Client: What is the target, and what binder do we start from?

Consultant: The target is the bacterial sporulation protein YabP, and the binder is a nanobody.

Client: Here are the sequences, numbered sequentially rather than by an antibody scheme.

Target: MAEEKKKGRHTLNMEERERVRIGGVMEVLSFDEDGIMMETTCGLLLLKGAGMHIGKLDLEAGDVVVDGSIDSMTYSDGTLAEKHSILGRLFR

Starting binder: QVQLVESGGGLVQAGGSLRLSCAASGFSISDYVMYWYRQAPGKEREWVAAINPGGSRAEYADSVKGRFTISRDNAKNTVYLQMNSLKPEDTAVYYCYVYAGSKYWGQGTQVTVSA

Where is the site?

Consultant: It lies mainly on two largely strand-forming stretches of the target, Met26 to Glu33 and Met52 to Glu60. All structures and binding outcomes here are predictions, with no experiments behind them.

Client: Does E59L/Y99L weaken or strengthen the starting binder's grip?

Consultant: It greatly weakens the predicted grip. The original CDR2 Glu59 lies against target Phe31 and hydrogen-bonds to His53 and the Ile54 backbone, which leucine's side chain cannot do. CDR3 Tyr99 touches target Glu27. The mutant has no reliable pose, so new contacts are unknown.

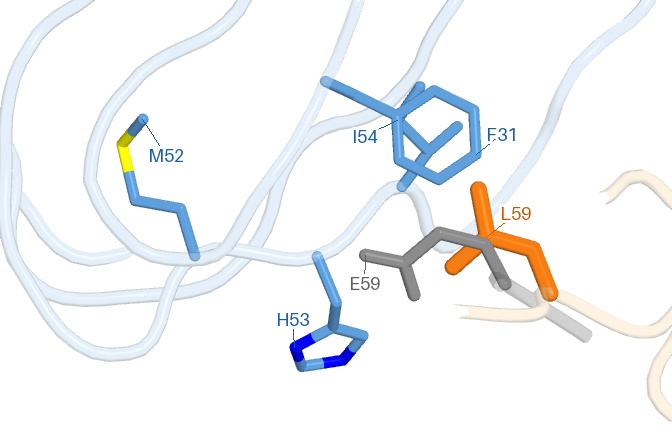
E59L beside target Phe31, His53 and Ile54, with the old side chain gray, the new orange and target residues blue. These views use one predicted model apiece and draw its polar contacts as dashes; the text goes by what most predictions agree on, which may be fewer bonds.

Client: Which binds more strongly, P53W/A58V or the current lead?

Consultant: The lead, by a wide predicted margin. In CDR2, Pro53 only grazes target Leu29 and Ser30, and Ala58 grazes Phe31. Larger side chains may disturb the loop, but the mutant cannot be placed confidently.

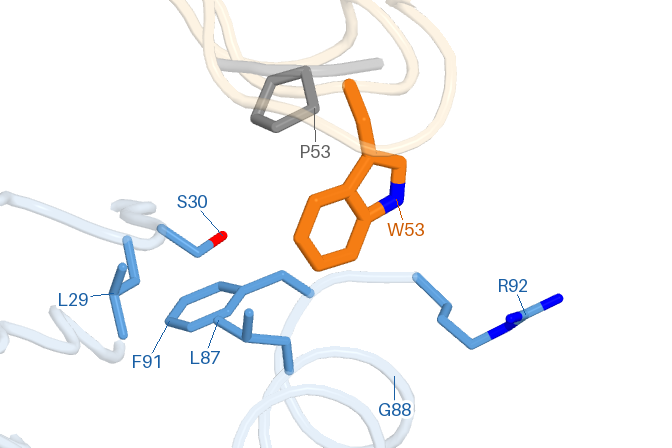
P53W near target Leu29, Ser30 and Arg92.

Client: Is R57S/A100N deleterious to binding?

Consultant: No, it is predicted to help, and becomes the lead. CDR2 Ser57 keeps arginine's contact with target Phe31 and Asp32, but gives up a salt bridge to Glu33 and hydrogen bonds to Met52 and His53. CDR3 position 100 makes no lasting contact either way. These contacts leave the gain unexplained.

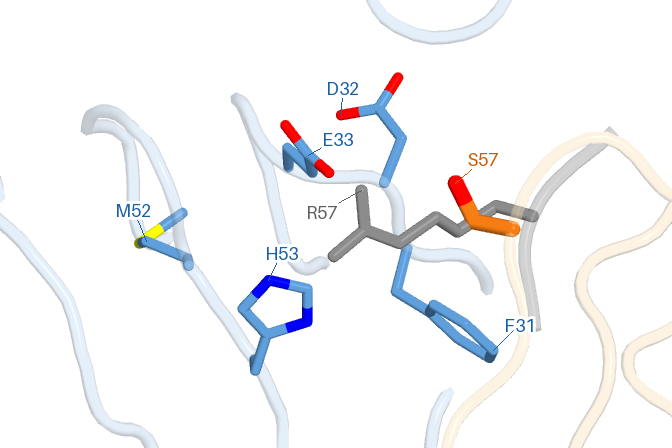
R57S with target Phe31, Asp32, Glu33 and His53.

Client: Does Y35I/A50P/Y99L hold on more tightly?

Consultant: No, its modelled grip loosens. In CDR1, Ile35 still touches target Leu57, but loses tyrosine's contact with Leu59 and hydrogen bond to the Val28 backbone. CDR2 Pro50 reaches target Leu57 as well as Phe31, and Leu99 stays against target Glu27. No single edit can be blamed.

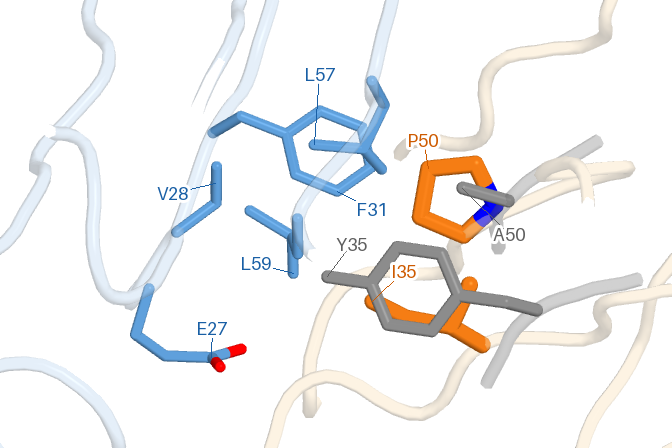
Y35I/A50P among target Val28, Phe31, Leu57 and Leu59.

Client: Does V33G/I51V/Y97F weaken or strengthen the grip?

Consultant: It weakens it sharply in the prediction, leaving no dependable pose. In the lead, CDR1 Val33 rests on target Phe31, CDR2 Ile51 brushes it, and CDR3 Tyr97 hydrogen-bonds to target Glu27. Glycine may leave a gap, while phenylalanine lacks the bonding hydroxyl.

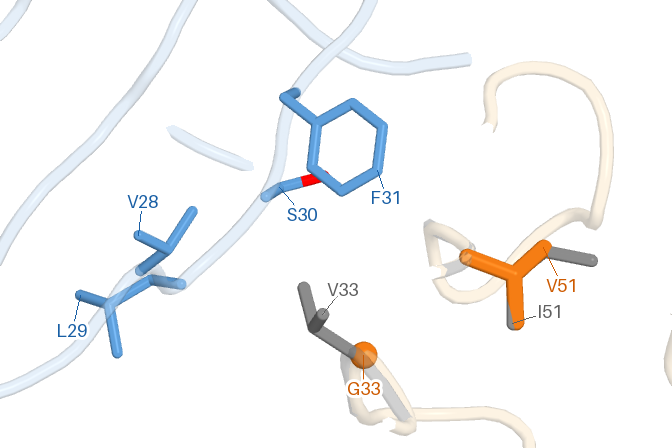
V33G/I51V overlaid on the earlier pose, near target Val28 and Phe31.

Client: How does N52F/S57Y rank against the current lead?

Consultant: The lead is predicted to bind more strongly. CDR2 Asn52 hydrogen-bonds to the backbone of target Phe31. Phe52 instead nestles among target Val28, Phe31 and Leu57 in a different pose, while Tyr57 keeps Phe31 but loses Asp32. Extra hydrophobic contact apparently does not compensate.

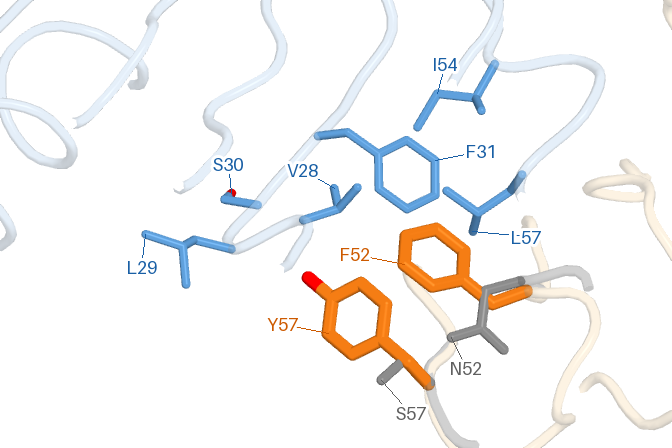
N52F/S57Y near target Val28, Phe31 and Leu57, with the old binder overlaid on the new pose.

Client: Is Y32K/Y97F deleterious?

Consultant: No, it is computed to be advantageous and takes the lead. CDR1 position 32, previously without stable contact, forms a salt bridge with target Glu27. Phe97 trades the hydrogen bond to Glu27 for packing against target Leu59. Binder Tyr35 loses its bond to target Val28, but Val33 now touches that residue, and framework Tyr37 bonds to the target backbone at Leu57 and Leu59. The pair plausibly matches charge to charge and ring to leucine.

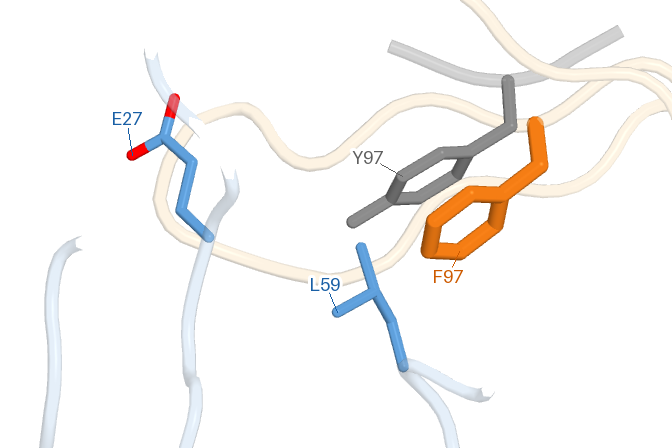
Y97F with target Glu27 and Leu59.

Client: Does N52K/E59D/Y99P hold on more tightly?

Consultant: No, its predicted grip is far looser, with no trustworthy pose. Lysine and the shorter aspartate may miss the hydrogen bonds that Asn52 and Glu59 make to target Phe31, His53 and Ile54. Proline, replacing the tyrosine against target Glu27, could also distort CDR3.

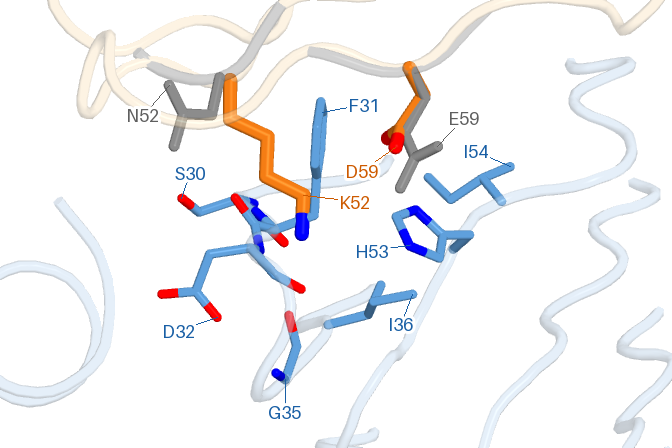
E59D/N52K overlaid on the earlier pose, near target Phe31, His53 and Ile54.

Client: What does E59I/K103Y do to the grip?

Consultant: It weakens it greatly in the model. Ile59 touches target Phe31 and Ile54 but loses both hydrogen bonds. CDR3 Lys103 bonds to the target backbone at Leu59 and Glu60; tyrosine keeps Leu59 and reaches Met26, Glu3, Lys5 and Lys7. Binder Lys32 loses its salt bridge. New contacts near the target's N-terminus seem a poor exchange.

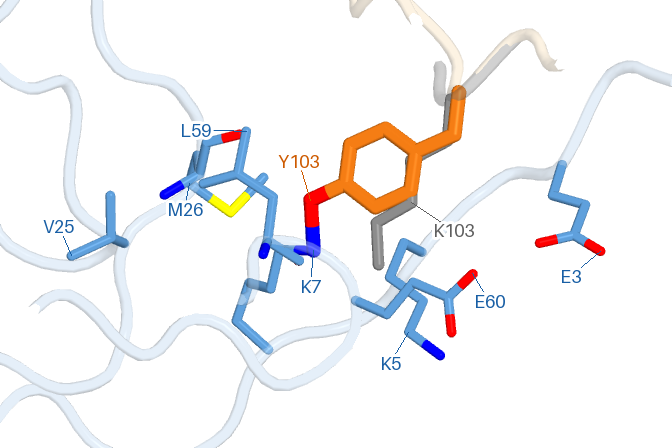
K103Y among target Glu3, Lys7, Met26 and Leu59.

Client: Which ranks higher, S56R/E59G/F97W or the current lead?

Consultant: The lead, with much stronger predicted binding. CDR2 position 56 stays free of the target, and Trp97 still meets target Leu59. Gly59 merely skims target Phe31, so glutamate's lost packing and hydrogen bonds are the likeliest cause.

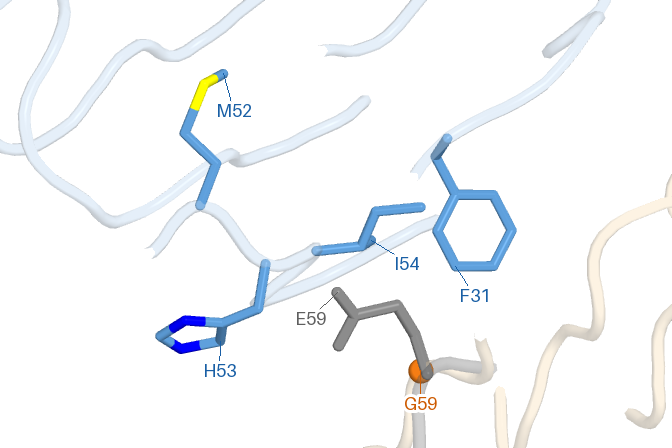
E59G facing target Phe31, His53 and Ile54.

Client: Is S57I/E59W deleterious?

Consultant: Yes, severely, as predicted, and no pose is convincing. Bulky hydrophobic groups replace Ser57, beside target Phe31 and Asp32, and Glu59, whose bonds to target His53 and Ile54 tryptophan is unlikely to reproduce.

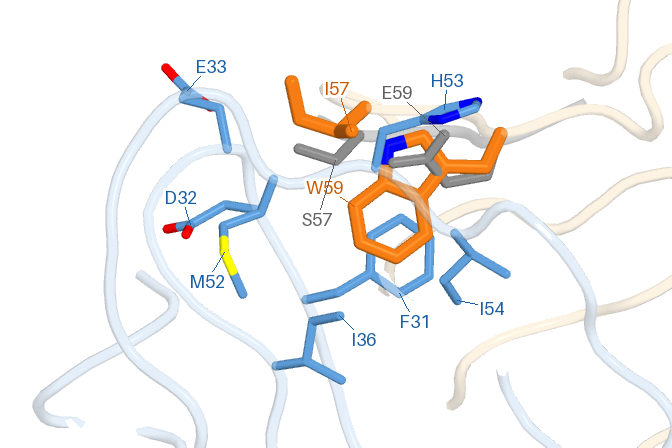
E59W/S57I near target Phe31, Asp32, His53 and Ile54.

Client: Does K32Y/K103R hold on more tightly?

Consultant: No, its computed grip loosens greatly. Tyr32 forfeits the salt bridge to target Glu27. Arg103 bonds to the target backbone at Met26 instead of Leu59 and Glu60, and approaches target Lys7, where like charges may repel.

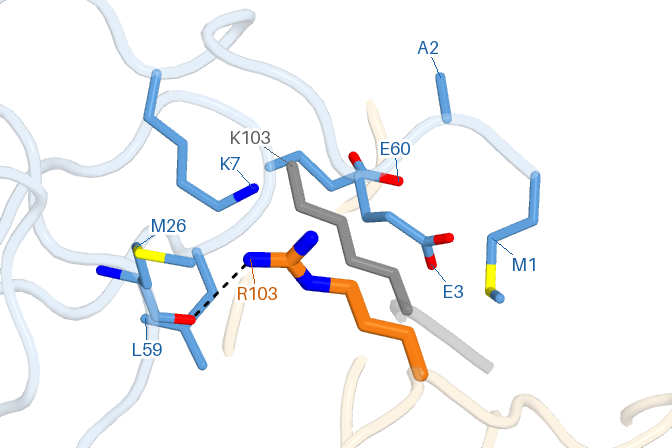
K103R with target Lys7, Met26, Leu59 and Glu60.

Client: Does P53A/S56E/A58W weaken or strengthen the grip?

Consultant: It is predicted to weaken it greatly. Ala53 loses proline's contact with target Ser30, Glu56 finds no steady partner, and Trp58, like alanine, hardly reaches target Phe31. So little changes that contacts alone cannot explain the drop; proline may help shape CDR2.

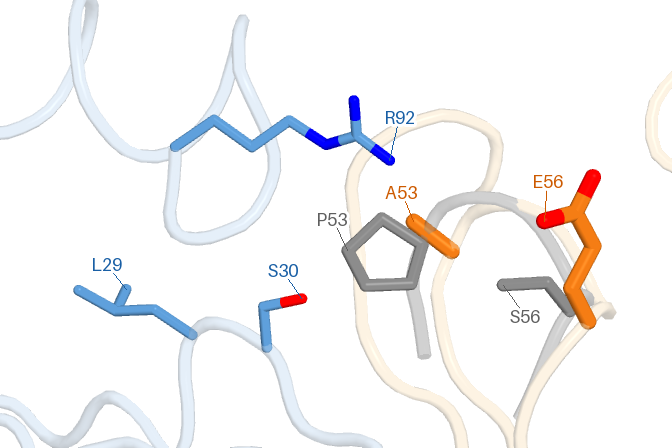
P53A/S56E near target Leu29, Ser30 and Arg92.

Client: How does P53S/F97Y rank against the current lead?

Consultant: Far below it in predicted binding. Ser53 lets go of target Ser30, and Tyr97 only brushes target Glu27 and Leu59, where phenylalanine sits firmly on Leu59. Binder Val33 also loses target Val28, and Lys103 loses its bond to target Leu59. Either edit could be responsible.

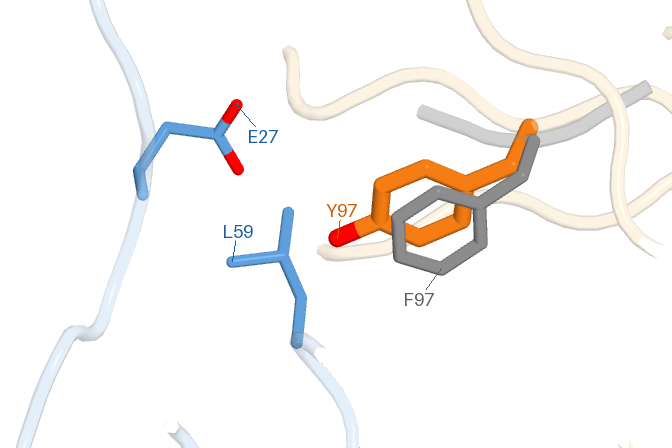
F97Y beside target Glu27 and Leu59.

Client: Is Y35V/G54S/Y99A deleterious?

Consultant: No, it is predicted to be advantageous and becomes the lead. Val35 keeps target Leu57 while releasing Leu59, and Ala99 still touches target Glu27, so neither tyrosine seems essential. CDR2 Ser54 adds a hydrogen bond to the target Arg92 backbone, where glycine had no steady contact. Framework Trp47 gains target Gly55, and Trp105 bonds to target Glu60. The credit belongs to the set.

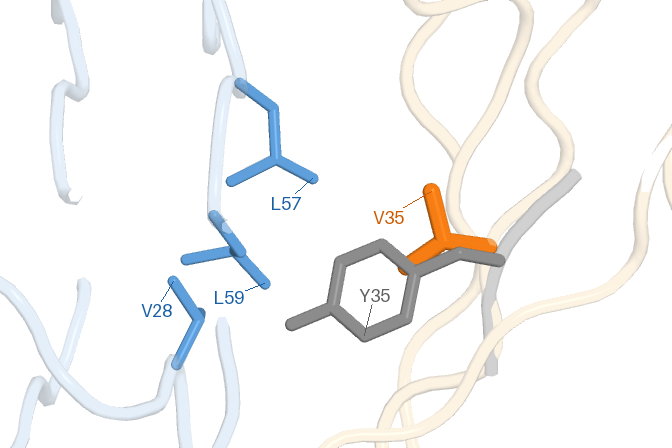
Y35V with target Val28, Leu57 and Leu59.

Client: Does V33L/A50W/F97Y hold on more tightly?

Consultant: No, the modelled grip is much looser and the pose uncertain. Binder Val33 fits against target Val28, Leu29 and Phe31, and Ala50 against Phe31, so larger residues may crowd that patch. Tyr97 also puts a hydroxyl on the ring that meets target Leu59.

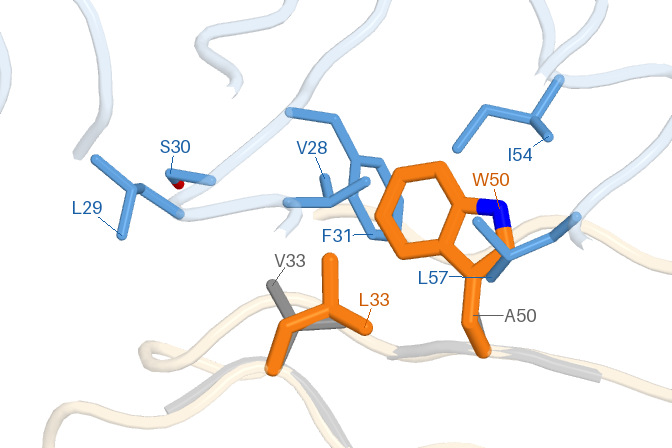
V33L/A50W overlaid on the earlier pose, near target Val28, Leu29 and Phe31.

Client: Does N52D/S54P/G101H weaken or strengthen the grip?

Consultant: It weakens the predicted grip greatly, and the pose shifts. Asp52 touches target Phe31 but loses the backbone bond, perhaps because it lacks asparagine's donor group. Pro54 loses target Arg92. CDR3 position 101 goes from grazing target Glu27 to grazing Met26, and binder Ala99 leaves Glu27.

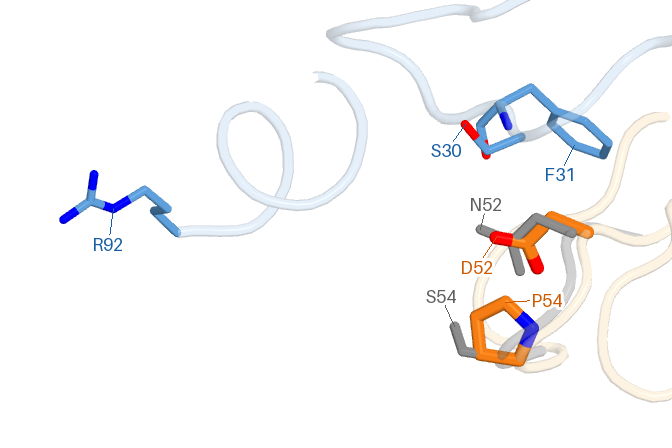
N52D/S54P near target Ser30, Phe31 and Arg92.

Client: Which design is best overall?

Consultant: The one carrying Y32K/Y35V/G54S/R57S/Y97F/Y99A/A100N. It is predicted to bind far better than the start, with a confidently modelled interface.

Final binder: QVQLVESGGGLVQAGGSLRLSCAASGFSISDKVMVWYRQAPGKEREWVAAINPSGSSAEYADSVKGRFTISRDNAKNTVYLQMNSLKPEDTAVYYCFVANGSKYWGQGTQVTVSA

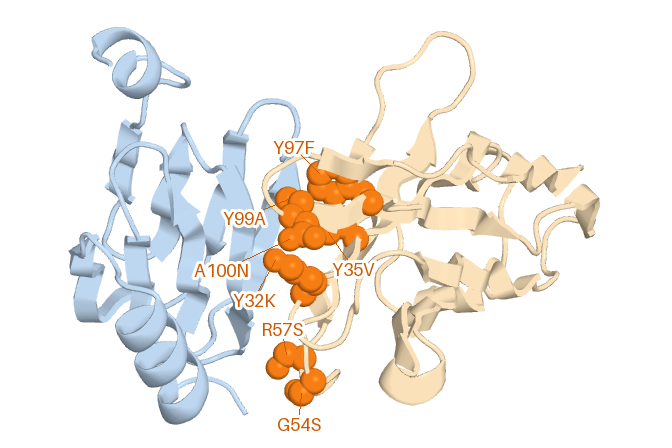
The final complex, with the target pale blue, the binder pale orange and changed side chains as orange spheres.

Client: What does this target want from a binder?

Consultant: The predictions favor surrounding target Phe31 with compact residues, Val33, Ala50 and Ser57, plus precise hydrogen bonding from Asn52 to its backbone and from Glu59 to target His53 and Ile54. Around target Leu57 and Leu59, they favor hydrophobic packing from Val35, Trp47 and Phe97, with backbone bonds from Tyr37 and Lys103. Binder Lys32 complements target Glu27, while Pro53 meets target Ser30 and Ser54 reaches target Arg92.

They argue against replacing binder Asn52, Pro53, Glu59 or Lys103, crowding target Phe31, or trading established polar bonds for bulk. Since every mutant combines edits, these preferences remain inferences.